Scientist: The target is a NUDIX hydrolase from an unclassified Amnibacterium.

Target sequence: MTGERLVREAARVLLVDEADRVLLIEGFDPAATELGTWWITPGGGRDAGEDPEQAAIREVWEETGLVLEGVTGPLWHRTTVFPFDGDVVEQTEDFFCARTPNFEPAGAALTDLEHRSTVRMRWWTLPEIEATDARVFPETLADLLRHALRRLPAG

Starting nanobody, numbered sequentially along the chain: QVQLVESGGGPVEAGGSLRLSCAASGRTSEIAAVAWFRQAPGKEREFLSVLFWSVDTTSIADSVKGRFTMSRDPAKITVYLQMNGLKPEDTAVYYCAAIRRGSGGIIIRITSIDDWGQGTQVTVSS

Backbone model:
Amino acid sequence: MTGERLVREAARVLLVDEADRVLLIEGFDPAATELGTWWITPGGGRDAGEDPEQAAIREVWEETGLVLEGVTGPLWHRTTVFPFDGDVVEQTEDFFCARTPNFEPAGAALTDLEHRSTVRMRWWTLPEIEATDARVFPETLADLLRHALRRLPAG
Amino acid sequence: QVQLVESGGGPVEAGGSLRLSCAASGRTSEIAAVAWFRQAPGKEREFLSVLFWSVDTTSIADSVKGRFTMSRDPAKITVYLQMNGLKPEDTAVYYCAAIRRGSGGIIIRITSIDDWGQGTQVTVSS
């Protein structure tokens, strides 16, 4: 590895609409564009003094424009290590979920890096997630979405 | 309806500070978030900051990060915008705005904002 090692704590949210679709964000590593794109849930690092729920609500707004009143979870807690933008990131993540009406997401407060590394956002059905050859993170997203659907009221 | 009244604006010298207040009244139990915007002469309204009511956390626009902070007095239905290191380019009318619970409120679209204050003028002299 040639970059610095970054240690982060993050929160992510499975935003689920009334048709049980989950919102994913397509991105890429601007330092390694040959690796292609992947899809990931909204979310990001906790600010100083935030708990995971606070970070989840803030990051959903910053990345999608949606103001959530609360989140359900965490459904899952994991640690992952990945390269990004010349760094190695070690990230501990709490995954939450929330029900929302379908909407057209738009970044409200994207960082410069997010602007350079985000392609689009799209609502995905569970069958699409299970059938796709695209890279989708977490790799367990289908199971996590099933878990979220059991926890959330029907849409 | 949520009614919002801004106060605390006025003239200030460059490098100075002001604290703006936004007092909410009416159906304040419907508030999900409160945001600050500003509009300089001849410009579109610019998002500055948002405070999320349920979890009491904030997001601040990059253009003012480090100089402006947003907070709330939980004993009152009042939010604040603390503005430090003011510059002549901060001259604008400052607005607070409320996103109601259940609106699906997307704050970056002015047309999605449920309730606006009337604004308070900040004028920064050089």

Colleague: All structures and binding changes here are computed predictions, not laboratory measurements.

Scientist: The first trial makes I106V and I107L in the binder's CDR3. Both isoleucines graze the target's G65, and I107 also brushes V67. What happens?

Colleague: Computed binding goes up, and the pair becomes the baseline. The binder's V106 and I108 form backbone hydrogen bonds with the target's V67 and G65, while L107 rests against target G65, L66 and F103. The loop seems to fit more closely, though neither substitution can take sole credit.

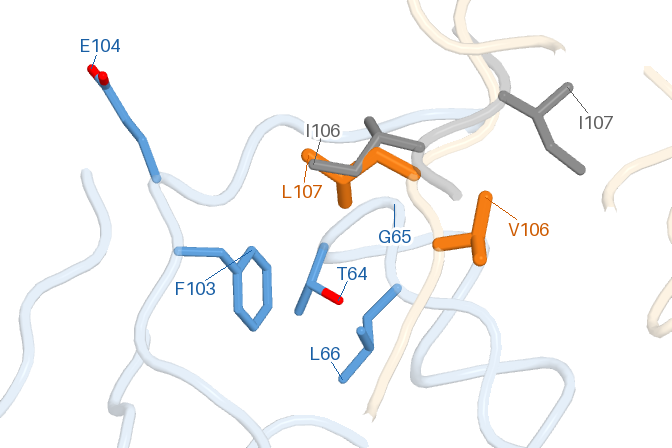
I106V and I107L near target G65, L66 and F103, with old side chains gray, new ones orange and target residues blue. Throughout, dashed lines are the polar contacts of just the one model drawn; the text goes by what most predictions agree on, which may be fewer bonds.

Scientist: What about G104T in CDR3, where the glycine just reaches the target's P101?

Colleague: Computed binding is essentially unchanged, so glycine stays. Threonine lies against P101, but the binder's V106 loses its backbone hydrogen bond, so gains and losses may cancel.

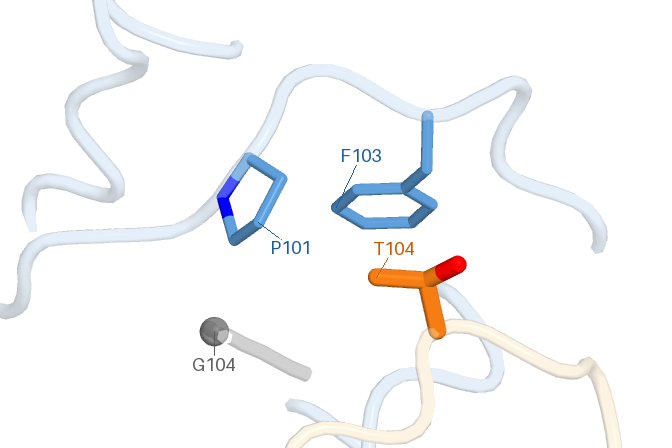
G104T beside target P101 and F103.

Scientist: Take F52Y with R101N. In CDR2, F52 touches the target's I57, R58, W61 and V67, while R101 in CDR3 forms a salt bridge with target E69.

Colleague: Together they are predicted to destabilize the complex greatly, leaving no reliable binding pose. A hydroxyl may suit that largely hydrophobic patch poorly, and asparagine cannot form the salt bridge, but this trial cannot separate the effects.

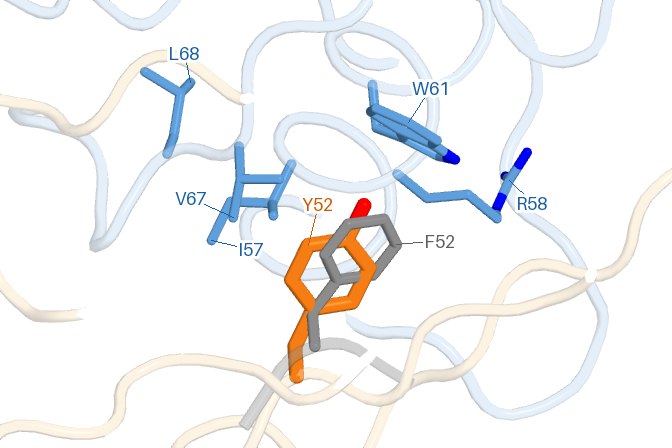
F52Y with target I57, R58, W61 and V67.

Scientist: And S59R with L107T? The CDR2 serine sits against the target's R58 and W61 and hydrogen-bonds to E62. The leucine meets target G65, L66 and F103.

Colleague: Computed binding goes down sharply, and the binder cannot be placed with confidence. Arginine may crowd the serine's site, and threonine offers less hydrophobic surface than leucine. Either could be responsible.

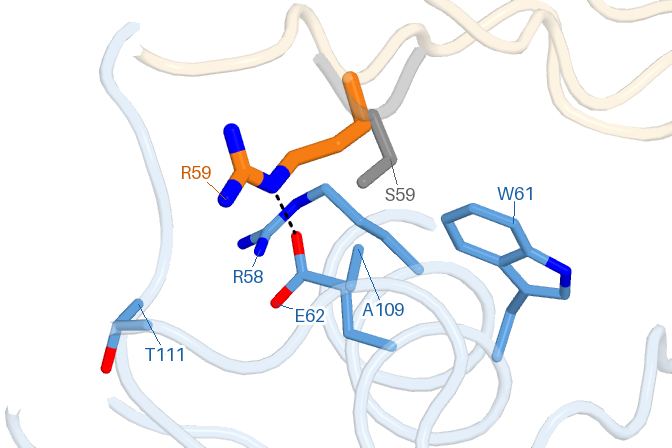
S59R near target R58, W61 and E62.

Scientist: What does F52D do, replacing the ring that lies across the target's I57, R58, W61 and V67?

Colleague: It is predicted to destabilize the complex severely, again without a dependable pose. Despite the nearby R58, this site probably needs a broad nonpolar surface, which a short, charged aspartate lacks.

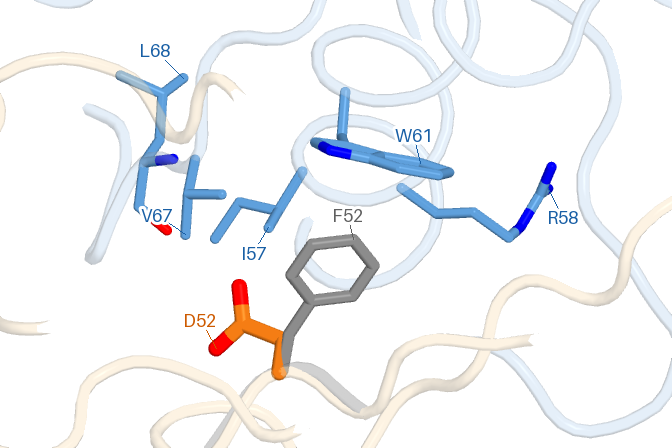
F52D laid onto the earlier design's pose, with target I57, R58, W61 and V67.

Scientist: Consider T58S in CDR2 with R109Y in CDR3. The threonine skims the target's R58, and the arginine hydrogen-bonds to the backbone of target E104.

Colleague: Computed binding holds about level, and neither is kept. Both replacements preserve those contacts, although the binder's I108 loses its contacts with target W61, G65 and V67. The two positions appear tolerant, at least of this pair.

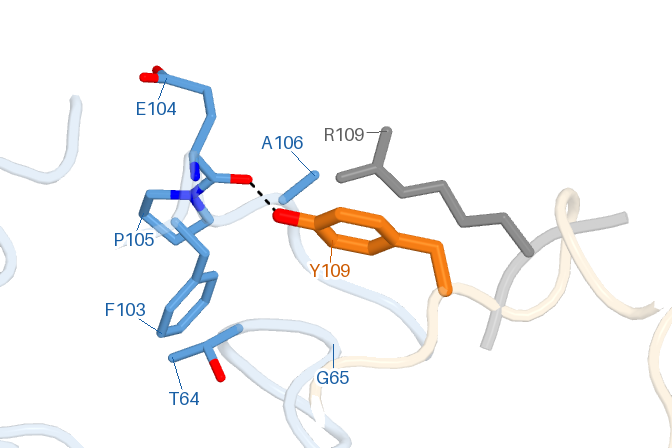
R109Y near target F103, E104 and P105.

Scientist: In CDR1, A32 only lightly touches the target's V67 and E69. How does A32L fare?

Colleague: It is predicted to stabilize the complex and joins the baseline. Leucine makes fuller contact with both residues, probably filling space that alanine leaves open beside the hydrophobic V67.

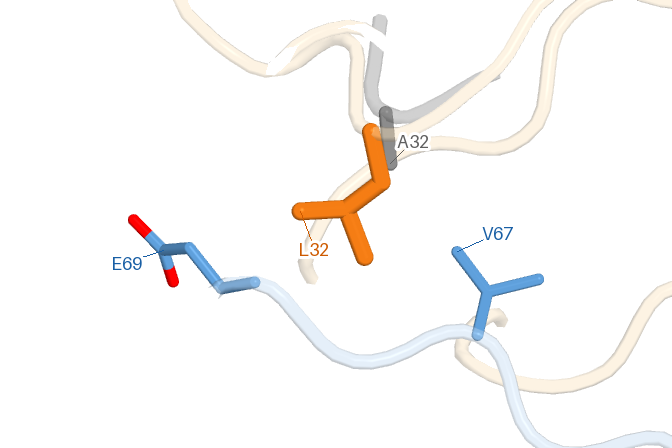
A32L beside target V67 and E69.

Scientist: Next is S54K in CDR2, where the serine hydrogen-bonds to the backbone of the target's E69.

Colleague: Computed binding goes up, so lysine is carried forward. It gives up that bond and only grazes E69, while the binder's D56 gains a backbone hydrogen bond to target Q54. That bond or a general charge attraction may help, but no salt bridge appears for the lysine.

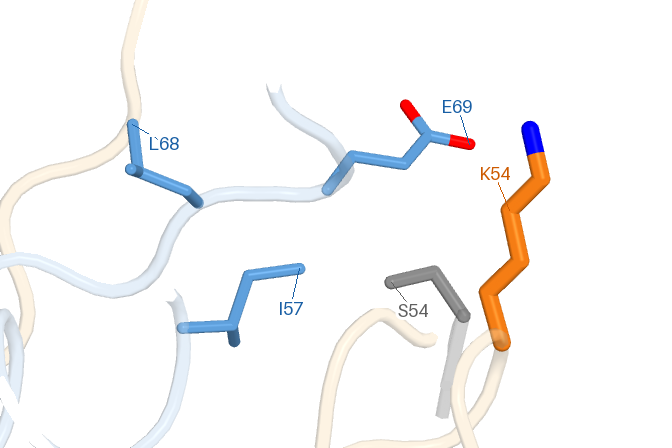
S54K near target I57, L68 and E69.

Scientist: Suppose L32Q replaces the leucine lying against the target's V67 and E69.

Colleague: Computed binding goes down steeply. Glutamine still reaches both residues, and the binder's V55 loses touch with target E53. The contacts alone explain little, but a polar amide is plausibly a poorer neighbor for valine than leucine is.

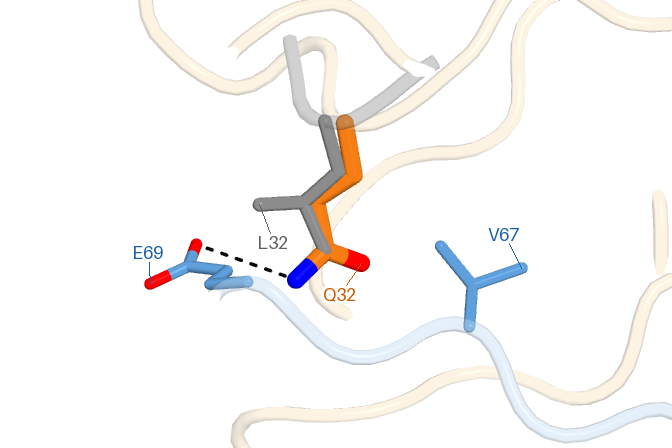
L32Q with target V67 and E69.

Scientist: What about F52Y by itself, at the ring contacting the target's I57, R58, W61 and V67?

Colleague: Computed binding goes far down, and no trustworthy pose emerges. So this substitution is damaging even without R101N. The extra hydroxyl may lack room, or be buried without a hydrogen-bonding partner.

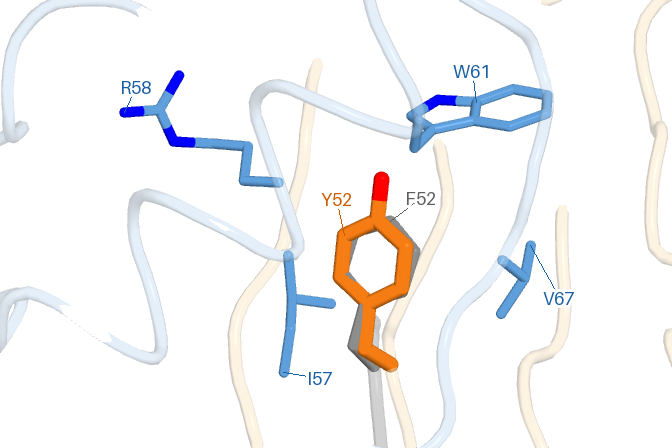
F52Y among target I57, R58, W61 and V67.

Scientist: And A33V in CDR1? The alanine has only a glancing contact with the target's V67.

Colleague: This is predicted to stabilize the complex, and it enters the baseline. Valine settles against V67, and the binder's R101 gains contact with target E69. The added hydrophobic packing apparently outweighs losing binder V55's contact with target E53 and binder R109's hydrogen bond to target E104.

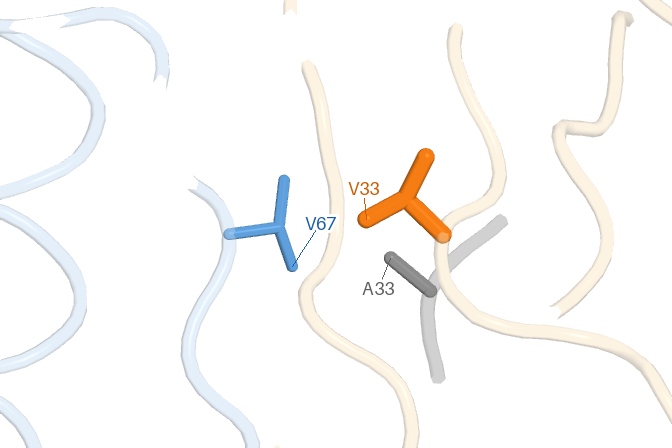
A33V next to target V67.

Scientist: L107I restores the original residue. In the current baseline, the leucine rests on the target's G65.

Colleague: Computed binding hardly moves, and leucine stays. Isoleucine merely brushes target L66, suggesting that the exact fit here matters little in this baseline.

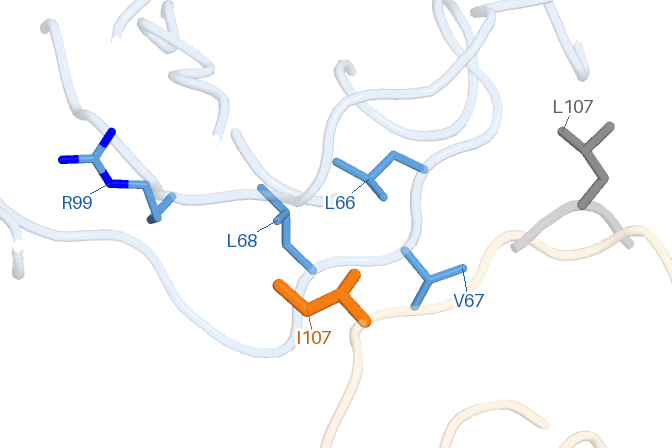
L107I near target L66, V67 and L68.

Scientist: How about S59K, replacing the serine that touches the target's R58 and W61 and hydrogen-bonds to E62?

Colleague: It is predicted to destabilize the complex substantially. Lysine forms a salt bridge with E62 and still touches W61, but loses R58. The binder's K54 and V106 also lose their packing against target E69 and L66. A long side chain may disturb the fit by more than a charge pair can repay.

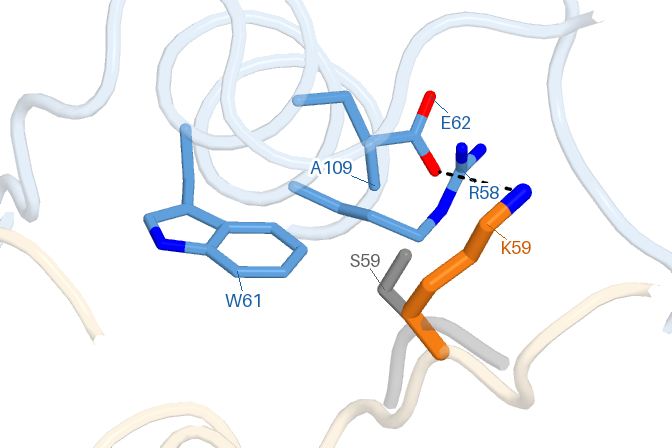
S59K with target R58, W61 and E62.

Scientist: What does L107V do to the leucine's contact with the target's G65?

Colleague: Computed binding stays about the same, as does the baseline. Valine keeps that contact, so a smaller aliphatic side chain seems sufficient.

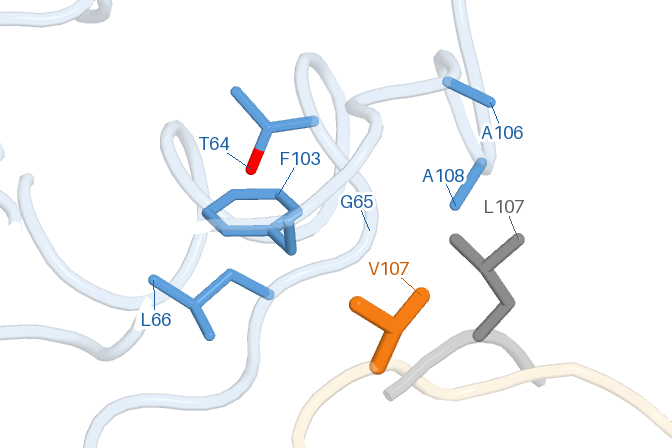
L107V near target G65, L66 and F103.

Scientist: Now F52I comes with L107I. The phenylalanine covers the target's I57, R58, W61 and V67, and the leucine touches G65.

Colleague: Computed binding goes down heavily, and the pose shifts. I52 keeps W61 and V67 but loses I57 and R58, and the backbone hydrogen bonds from binder V55 and D56 to target Q54 disappear. I107 reaches target G65, L66 and F103. Since L107I alone is neutral, F52I is the likely cause, suggesting that hydrophobicity cannot replace the ring's shape.

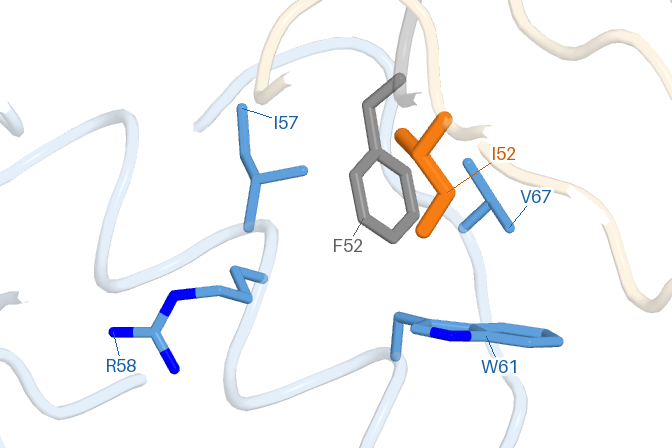
F52I with target I57, R58, W61 and V67.

Scientist: What about T57H and S59W in CDR2? The threonine hydrogen-bonds to the target's E50 and touches Q54, while the serine contacts R58, W61 and E62.

Colleague: The pair is predicted to destabilize the complex and is not kept. The binder shifts, with H57 against target R58 and W59 against W61 and A109. The hydrogen bonds to E50 and E62 vanish, and new ones from the CDR3 backbone to target E69 apparently fail to compensate. Bulk may be the problem, though the individual effects are unresolved.

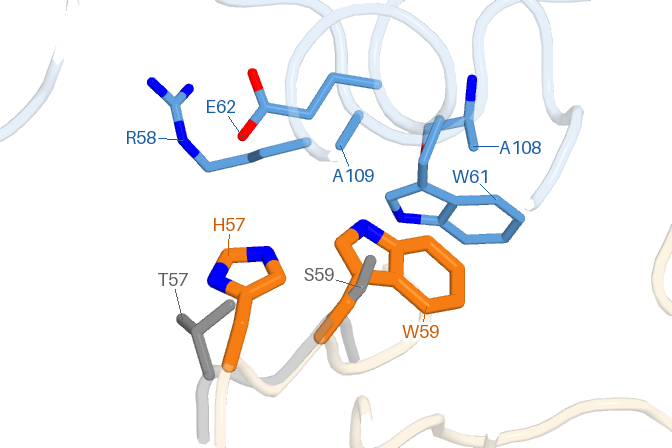
T57H and S59W near target R58, W61, E62 and A109.

Scientist: Which design is best overall?

Colleague: The one carrying A32L, A33V, S54K, I106V and I107L. Its computed binding is far above the start's, and its interface is predicted with confidence.

Its sequence is: QVQLVESGGGPVEAGGSLRLSCAASGRTSEILVVAWFRQAPGKEREFLSVLFWKVDTTSIADSVKGRFTMSRDPAKITVYLQMNGLKPEDTAVYYCAAIRRGSGGVLIRITSIDDWGQGTQVTVSS

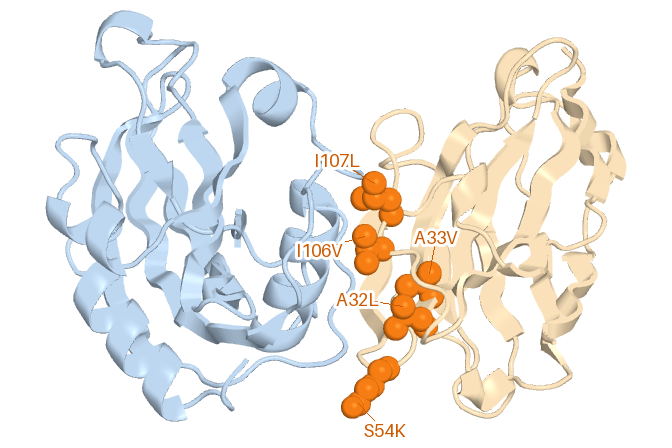
The final complex, with the target pale blue, the binder pale orange and the changed side chains as orange spheres.

Scientist: What does this target want from a binder?

Colleague: The predictions favor hydrophobic coverage of the target's I57, W61 and V67. Phenylalanine at binder position 52 is central, with F47, V50 and I108 also against W61, and the aliphatic L32 and V33 against V67. Binder V106 and L107 meet target L66 and G65, and position 107 accepts leucine, isoleucine or valine.

Around that core, the favored design has a small hydrogen-bonding serine at binder position 59 for target E62, and T57 for target E50. The backbones of binder V55 and D56 bond to target Q54, while binder K54 and R101 face target E69, the arginine forming a salt bridge. The predictions argue against tyrosine, aspartate and probably isoleucine at 52, glutamine at 32, and long or bulky side chains at 59, even one that offers a salt bridge.